# Minibinder variants against a BrnT family toxin

The target is a bacterial BrnT family toxin.

Target sequence: MDDGSFQWDGDKAARNVAVHGITFETARSVFRDPFALEWTDTREAYGEERYVILGMVENRLLYVVYTLRGEAIRIISARGAEPQERRRYHDDNA

Starting binder: GISPELRARLREFMQRLALAAERGDHARWYEIFEEFQRVVREEHPDKPDMKPINSSGEEVDEAGLEALRERGGFFSPADEFRSAREVVRALQ

This is the structural model for those sequences.
Amino acid sequence: MDDGSFQWDGDKAARNVAVHGITFETARSVFRDPFALEWTDTREAYGEERYVILGMVENRLLYVVYTLRGEAIRIISARGAEPQERRRYHDDNA
Amino acid sequence: GISPELRARLREFMQRLALAAERGDHARWYEIFEEFQRVVREEHPDKPDMKPINSSGEEVDEAGLEALRERGGFFSPADEFRSAREVVRALQ
């Protein structure tokens, strides 16, 4: 999928639904949370910069990994937040 | 902290910013971003205005945005979303 602002691999999106129950179409709305937290993903070897955004979509806190492709945001994975991530979100926005 | 009323307003601004960003309407994005900052300053009047920031962390002022518009360049949606969130971060 590629609409100029967002893009993703269709097979990876399908796997994400199968594993996490989250569509990338839902995940893209994480960028509309003004209280979202964002940082560089340092947990993998870098051939490209990857970012994590942690934000609310429809009352669910999502952990979304993305990279940049020119002007577009490329969504790599999306899952529900873990307890420590939920605490970080609320603590940093308290 | 940020009042419940301001939190609701910030979410509304973010929706408007997102629509402008996704349409590539940088002039409209900038107008909304300035209105967003003005509303923030009503609650936090001692905070200085922030410039939009690109993905390299560099500030992009109004002249820089104007130059991009004149050249047909761009300020990516990711940069626009991040710039708005940084204003909120500065309140916290």
């Amino acid at each position: 999928m590629d609409d100029g602002s967002f893009q993703w691999d269709g097979d990876k999106a399908a796997r994400n639904v199968a594993v996490h129950g989250i569509t990338f179409e839902t995940a893209r709305s994480v960028f509309r949370d003004p209280f979202a937290l964002e940082w560089t993903d340092t947990r993998e070897a870098y051939g490209e910069e990857r970012y994590v955004i942690l934000g609310m979509v429809e009352n669910r806190l999502l952990y979304v990994v993305y990279t940049l492709r020119g002007e577009a945001i490329r969504i790599i994975s999306a899952r529900g937040a873990e307890p420590q991530e939920r605490r970080r979100y609320h603590d940093d926005n308290a | 902290g940020i009042s419940p009323e301001l939190r609701a307003r910030l979410r509304e601004f973010m929706q408007r910013l997102a629509l402008a960003a996704e349409r590539g309407d940088h002039a409209r994005w900038y107008e909304i971003f300035e209105e967003f900052q003005r509303v923030v300053r009503e609650e936090h009047p001692d905070k200085p205005d922030m410039k939009p920031i690109n993905s390299s962390g560099e500030e992009v002022d109004e002249a820089g945005l104007e130059a991009l518009r004149e050249r047909g360049g761009f300020f990516s949606p990711a940069d626009e979303f991040r710039s708005a969130r940084e204003v909120v971060r500065a309140l916290q």

All structures and binding effects described here come from computation, not from measurement.

## Trial 1: Phe81Glu

Introduced into the binder, Phe81Glu gives a predicted affinity far below that of the starting design, which remains the incumbent. Phe81, in binder helix 4, rests against target Phe31 and Ile73, whereas the variant cannot be placed reliably on the target. A carboxylate is probably costly to bury against this hydrophobic patch.

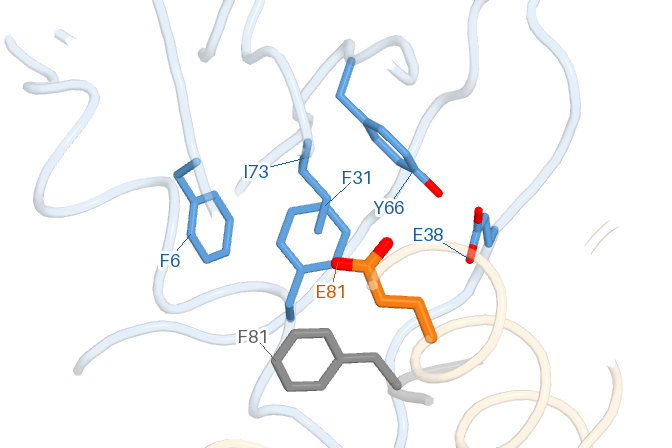
Phe81Glu overlaid on the incumbent's pose, with the old side chain gray, the new one orange, and target Phe6, Phe31, Glu38, Tyr66 and Ile73 blue. Throughout, dashed lines are the polar contacts of just the one model drawn; only those that persist from model to model count as bonds in the text.

## Trial 2: Pro77Ser + Arg82His

Pro77Ser + Arg82His is expected to leave the binder holding the target far less tightly. In the incumbent's helix 4, Pro77 touches target Ser5 and Arg82 forms a salt bridge with target Glu38. The variant has no dependable binding geometry. Histidine, shorter and mostly neutral, may fail to replace the bridge, but the two mutations' effects cannot be separated.

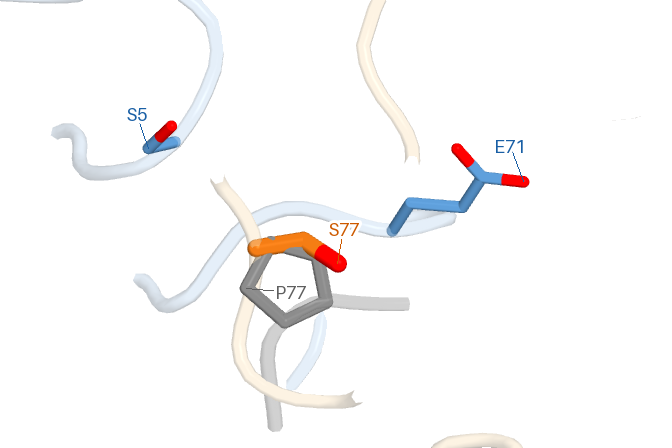
Pro77Ser beside target Ser5 and Glu71.

## Trial 3: Ser76Tyr

Carrying Ser76Tyr, the binder forms a modelled interaction much weaker than the incumbent's. Ser76 lies in the binder loop before helix 4, against target Glu71. No convincing complex emerges with tyrosine, whose ring may be too bulky for this spot.

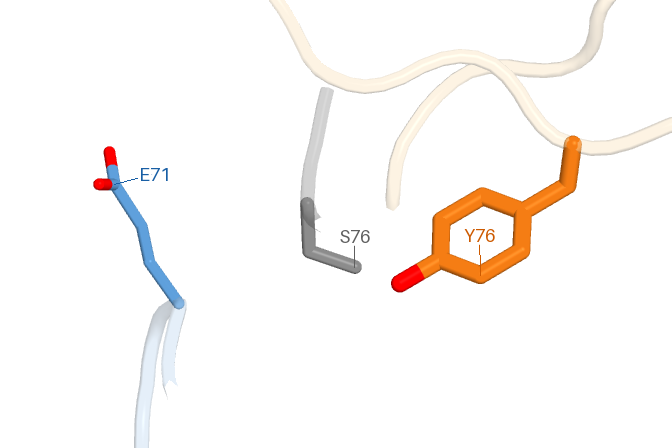
Ser76Tyr superimposed on the incumbent's pose, with target Glu71.

## Trial 4: Ile2Val

Once in the binder, Ile2Val lowers the computed affinity. Ile2, in the binder's N-terminal loop, only grazes target Phe35, yet the variant's placement becomes uncertain. So marginal a contact does not readily explain the loss.

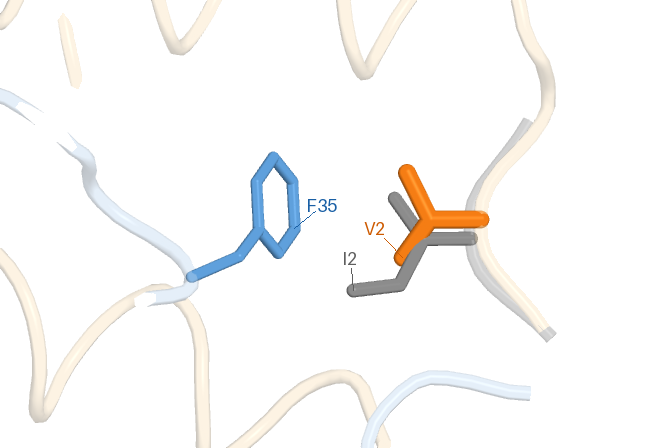
Ile2Val near target Phe35.

## Trial 5: Ile32Thr + Val87Met

Ile32Thr + Val87Met is predicted to loosen the binder's hold. Neither Ile32 in binder helix 2 nor Val87 in helix 4 touches the target consistently, and the variant finds no reliable orientation. The contacts offer no explanation, though either mutation might disturb the binder's own packing.

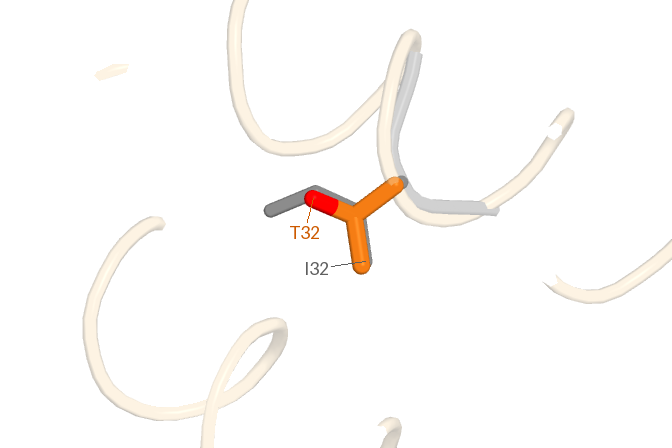
Ile32Thr, with no target residue near enough to draw.

## Trial 6: Arg82Glu

With Arg82Glu, the binder's predicted interaction is far weaker than the incumbent's. The mutation removes the arginine that pairs with target Glu38, and no trustworthy bound structure results. Replacing attraction with repulsion is the likely cause. Together with the histidine variant, this suggests that binder position 82 needs a positive charge.

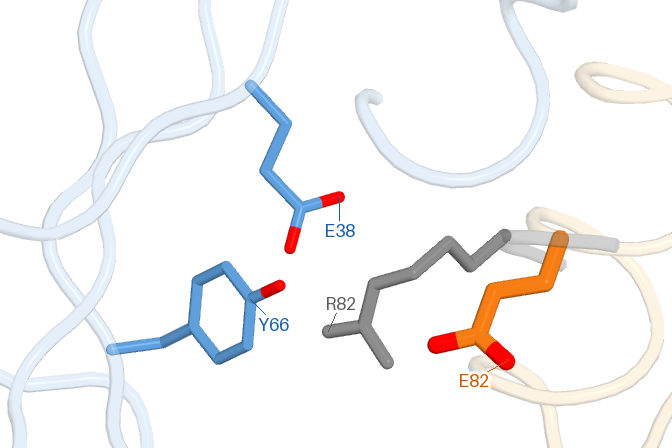
Arg82Glu with target Glu38 and Tyr66.

## Trial 7: Phe81Leu

Introduced into the binder, Phe81Leu greatly improves predicted affinity, and the variant becomes the incumbent. Leucine keeps the contact with target Phe31 and gives up the one with target Ile73, while binder Arg85 gains a hydrogen bond to the backbone of target Phe31. Given the glutamate result, the site seems to want a hydrophobic residue, and a smaller one may let helix 4 settle more comfortably.

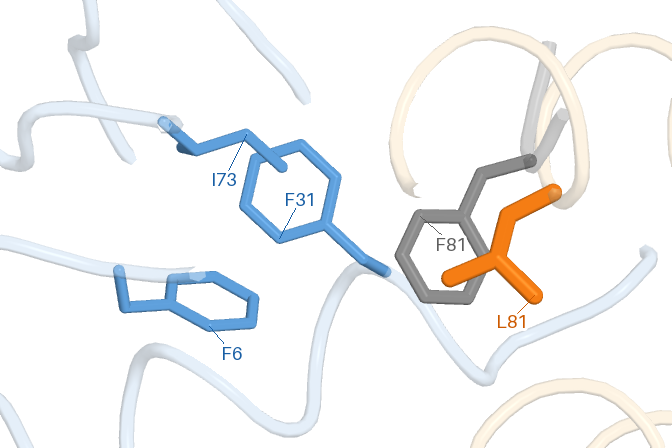
Phe81Leu among target Phe6, Phe31 and Ile73.

## Trial 8: Arg11Asp + Ser76Lys

Arg11Asp + Ser76Lys is expected to leave the binder much more loosely bound. Arg11, in binder helix 1, pairs with target Asp33 and lies against Pro34 and Phe35 in the same target loop, of which Asp11 only brushes Pro34. Binder Lys76 skims target Gly70 and Glu71, where serine sat against Glu71. Binder Ile2 and Gln92 gain contact with target Phe35, but binder Arg7 loses its hydrogen bond to the backbone of target Asn93. Repulsion from target Asp33, extra bulk at binder position 76, or both could be responsible.

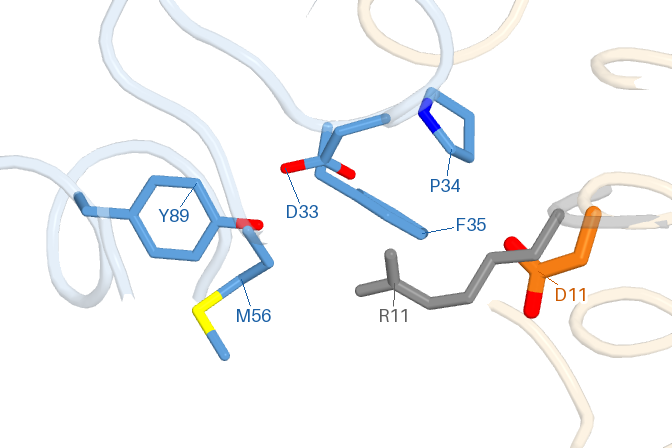
Arg11Asp with target Asp33, Pro34, Phe35, Met56 and Tyr89.

## Trial 9: Pro77Asn + Arg85Trp

Carrying Pro77Asn + Arg85Trp, the binder forms a far weaker computed interaction than the incumbent. Binder Pro77 only lightly touches target Ser5 and Glu71. Arg85, in helix 4, does more on the target, hydrogen bonding to the Phe31 backbone, leaning on Pro34 and pairing with Glu38. The variant has no well-defined placement. Tryptophan cannot make that salt bridge and is the likelier cause, although it is not tested alone.

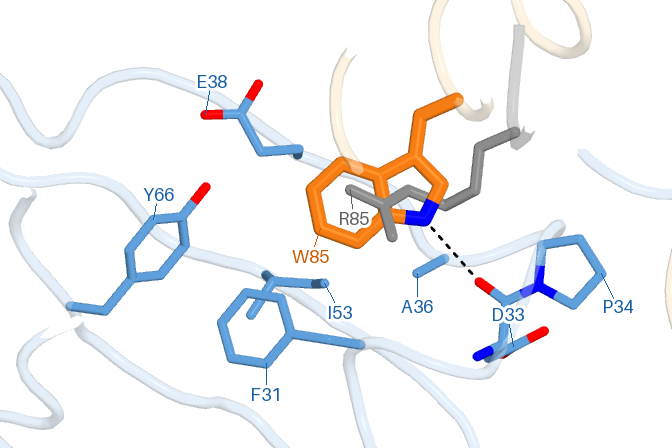
Arg85Trp with nearby target residues, including Phe31, Pro34 and Glu38.

## Trial 10: Pro77Arg

Placed in the binder, Pro77Arg reduces predicted affinity. Where proline makes only glancing contact, arginine lies against target Ser5, Glu71 and Ile73, hydrogen bonds to Ser5, and engages Glu71 through a salt bridge and a backbone-to-backbone hydrogen bond. Binder Phe74 also meets target Gly70, while binder Val88 leaves target Pro34. These mostly richer contacts do not explain the decline. Proline may be valuable for stiffening the start of helix 4.

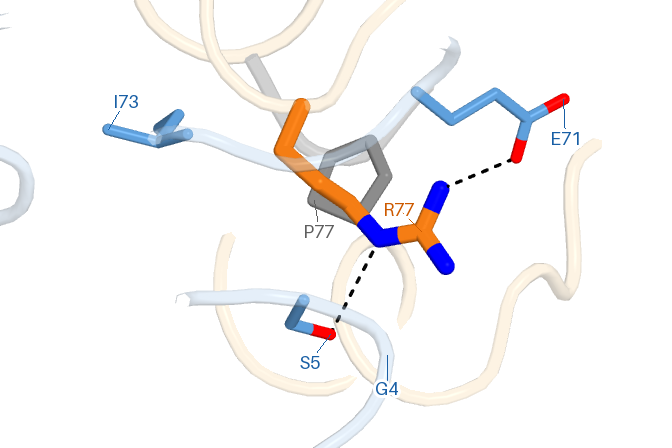
Pro77Arg with target Gly4, Ser5, Glu71 and Ile73.

## Trial 11: Arg11Val + Leu19Asp

Arg11Val + Leu19Asp is predicted to leave the binder gripping the target more tightly, and both helix 1 mutations join Phe81Leu in the incumbent. Val11 keeps contact with target Pro34 but gives up target Phe35 and the salt bridge to Asp33. Asp19 forms a salt bridge with target Arg32, which leucine hardly reaches. Binder Gln15 gains a hydrogen bond to the backbone of target Arg32, and binder Arg7 loses its bond to that of target Asn93. The new charge pair plausibly outweighs the losses, but neither mutation can be credited alone.

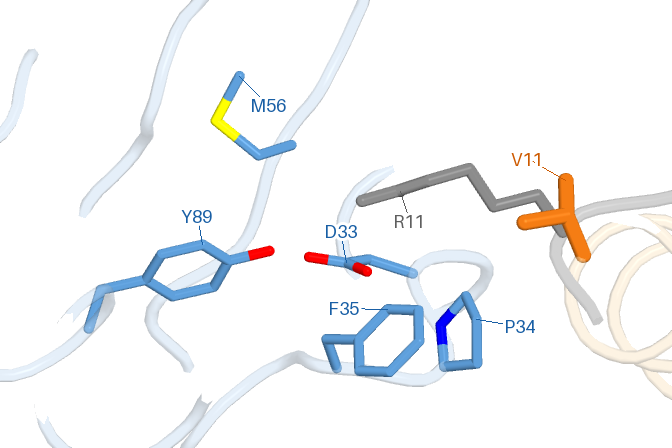
Arg11Val with target Asp33, Pro34, Phe35, Met56 and Tyr89.

## Trial 12: Glu22Asp + Arg89Glu

With Glu22Asp + Arg89Glu, the modelled interaction falls far short of the incumbent's. Glu22, in binder helix 1, forms salt bridges with target Arg28 and Arg32, touches target Ser5 and Phe6, and makes a backbone hydrogen bond with Ser5. Arg89, in helix 4, hydrogen bonds to target Asn93 and the backbone of target Asp92. The variant cannot be positioned with confidence. Aspartate may be too short to span the arginines, and glutamate cannot donate Arg89's hydrogen bonds, so either could contribute.

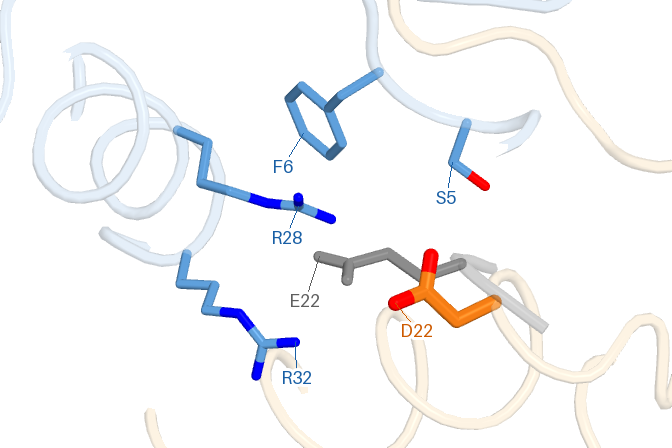
Glu22Asp overlaid on the incumbent's pose, with target Ser5, Phe6, Arg28 and Arg32.

## Trial 13: Gln15Glu

Introduced into the binder, Gln15Glu roughly conserves predicted affinity and is not carried forward. Gln15, in helix 1, lies against target Arg32 and hydrogen bonds to its side chain and backbone. Glutamate replaces these contacts with a salt bridge to the same residue, apparently an even trade.

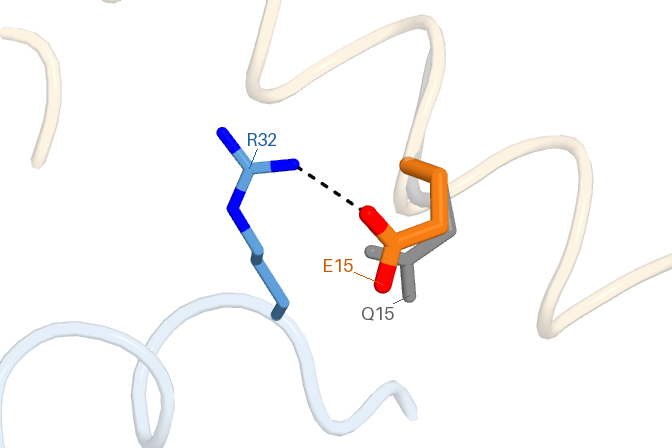
Gln15Glu beside target Arg32.

## Trial 14: Phe74Ser

Phe74Ser is expected to tighten the binder's hold, and it enters the incumbent. In the binder loop before helix 4, phenylalanine scarcely reaches target Glu71, whereas serine sits against it. That glutamate also gains a salt bridge from binder Arg69 in helix 3 and a hydrogen bond from the backbone of binder Phe75. Binder Gln15 loses its bond to the backbone of target Arg32. The small polar side chain may let the loop draw closer to the target.

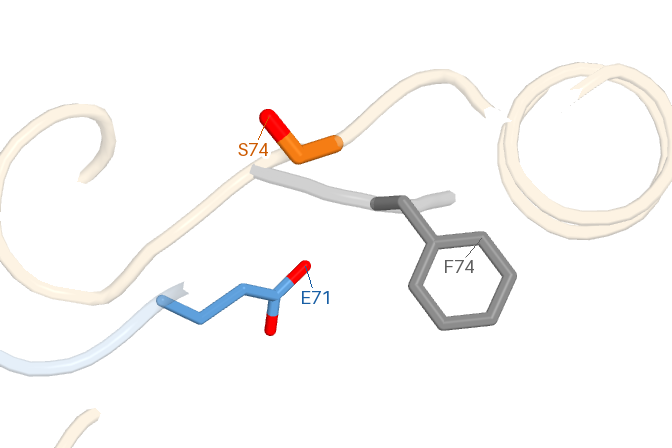
Phe74Ser beside target Glu71.

## Trial 15: Arg7Pro + Arg89Lys

Carrying Arg7Pro + Arg89Lys, the binder forms a weaker predicted interaction than the incumbent. Proline preserves Arg7's contact with target Phe35, but Lys89 makes no lasting contact, forfeiting the hydrogen bonds to target Asp92 and Asn93. Binder Leu10 gains packing against target Pro34 and Phe35, as does binder Arg82 against target Glu38, while binder Ile2 leaves target Phe35. The lost bonds or strain from a proline in helix 1 could account for the decline.

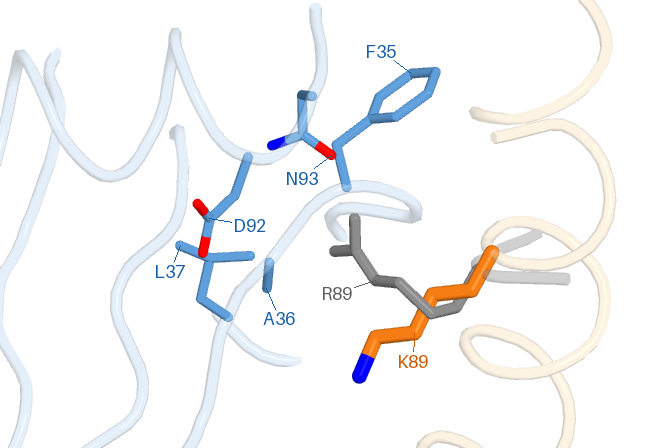
Arg89Lys with target Phe35, Ala36, Leu37, Asp92 and Asn93.

## Trial 16: Ala18Val + Arg85Met

Introduced together, Ala18Val + Arg85Met sharply reduce the computed affinity. Val18, in binder helix 1, touches target Arg32 as alanine does. Met85 meets target Ile53 but abandons arginine's target partners: the Phe31 backbone, Pro34, Ala36 and Glu38. Binder Ser74 and Phe75 lose their contacts with target Glu71, and binder Arg89 its bond to target Asp92. In return, the backbone of binder Ala21 bonds to target Ser5, and binder Arg82 lies against target Glu38 and Tyr51. As with tryptophan, losing Arg85's polar contacts is the likelier cause, though neither variant isolates it.

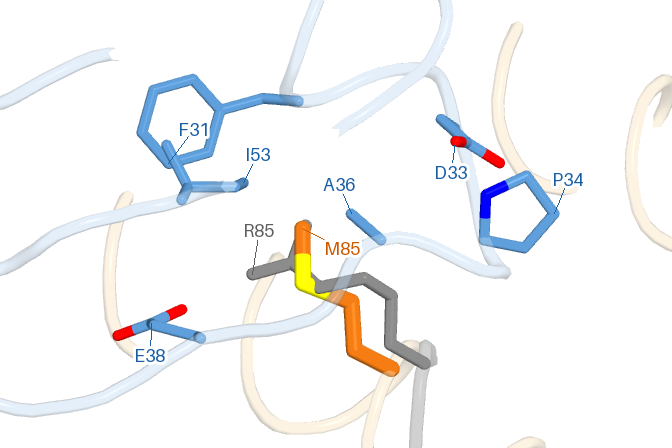
Arg85Met with target Phe31, Asp33, Pro34, Ala36, Glu38 and Ile53.

## The best design

The best design is the trial 14 variant, carrying Arg11Val + Leu19Asp + Phe74Ser + Phe81Leu. It is predicted to bind far better than the start, and its interface is modelled with confidence.

Final binder: GISPELRARLVEFMQRLADAAERGDHARWYEIFEEFQRVVREEHPDKPDMKPINSSGEEVDEAGLEALRERGGSFSPADELRSAREVVRALQ

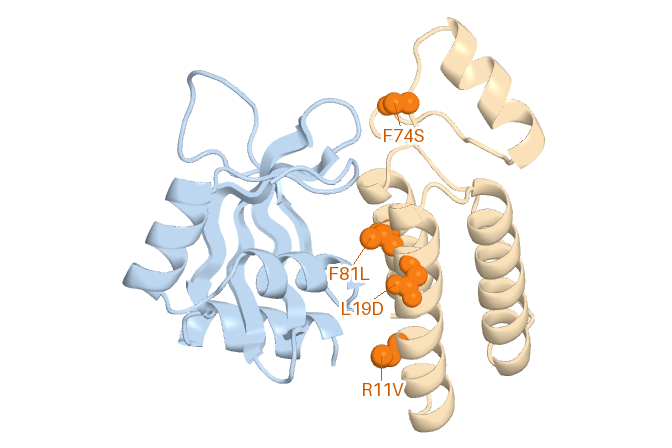
The whole final complex, with the target pale blue, the binder pale orange and side chains that differ from the start as orange spheres.

## What this target wants

The predictions favor a medium-sized hydrophobic residue at binder position 81 against target Phe31, with leucine far ahead of phenylalanine and glutamate far behind. They also favor keeping binder Arg82 and Arg85 opposite target Glu38, and Arg89 by target Asp92 and Asn93. Of these arginines, only Arg82 is tested alone.

On helix 1, the favored design offers Asp19 and Glu22 to the target's basic patch around Arg32, and Val11 to target Pro34, although the evidence comes from paired mutations. Binder position 15 accepts glutamine or glutamate. Near target Glu71, the predictions prefer small serines at binder positions 74 and 76, followed by Pro77.

They argue against acids facing target Phe31, Glu38 and possibly Asp33, against bulk at binder position 76, and against trimming binder Ile2 to valine. Extra contacts alone, as Pro77Arg shows, do not ensure stronger predicted binding.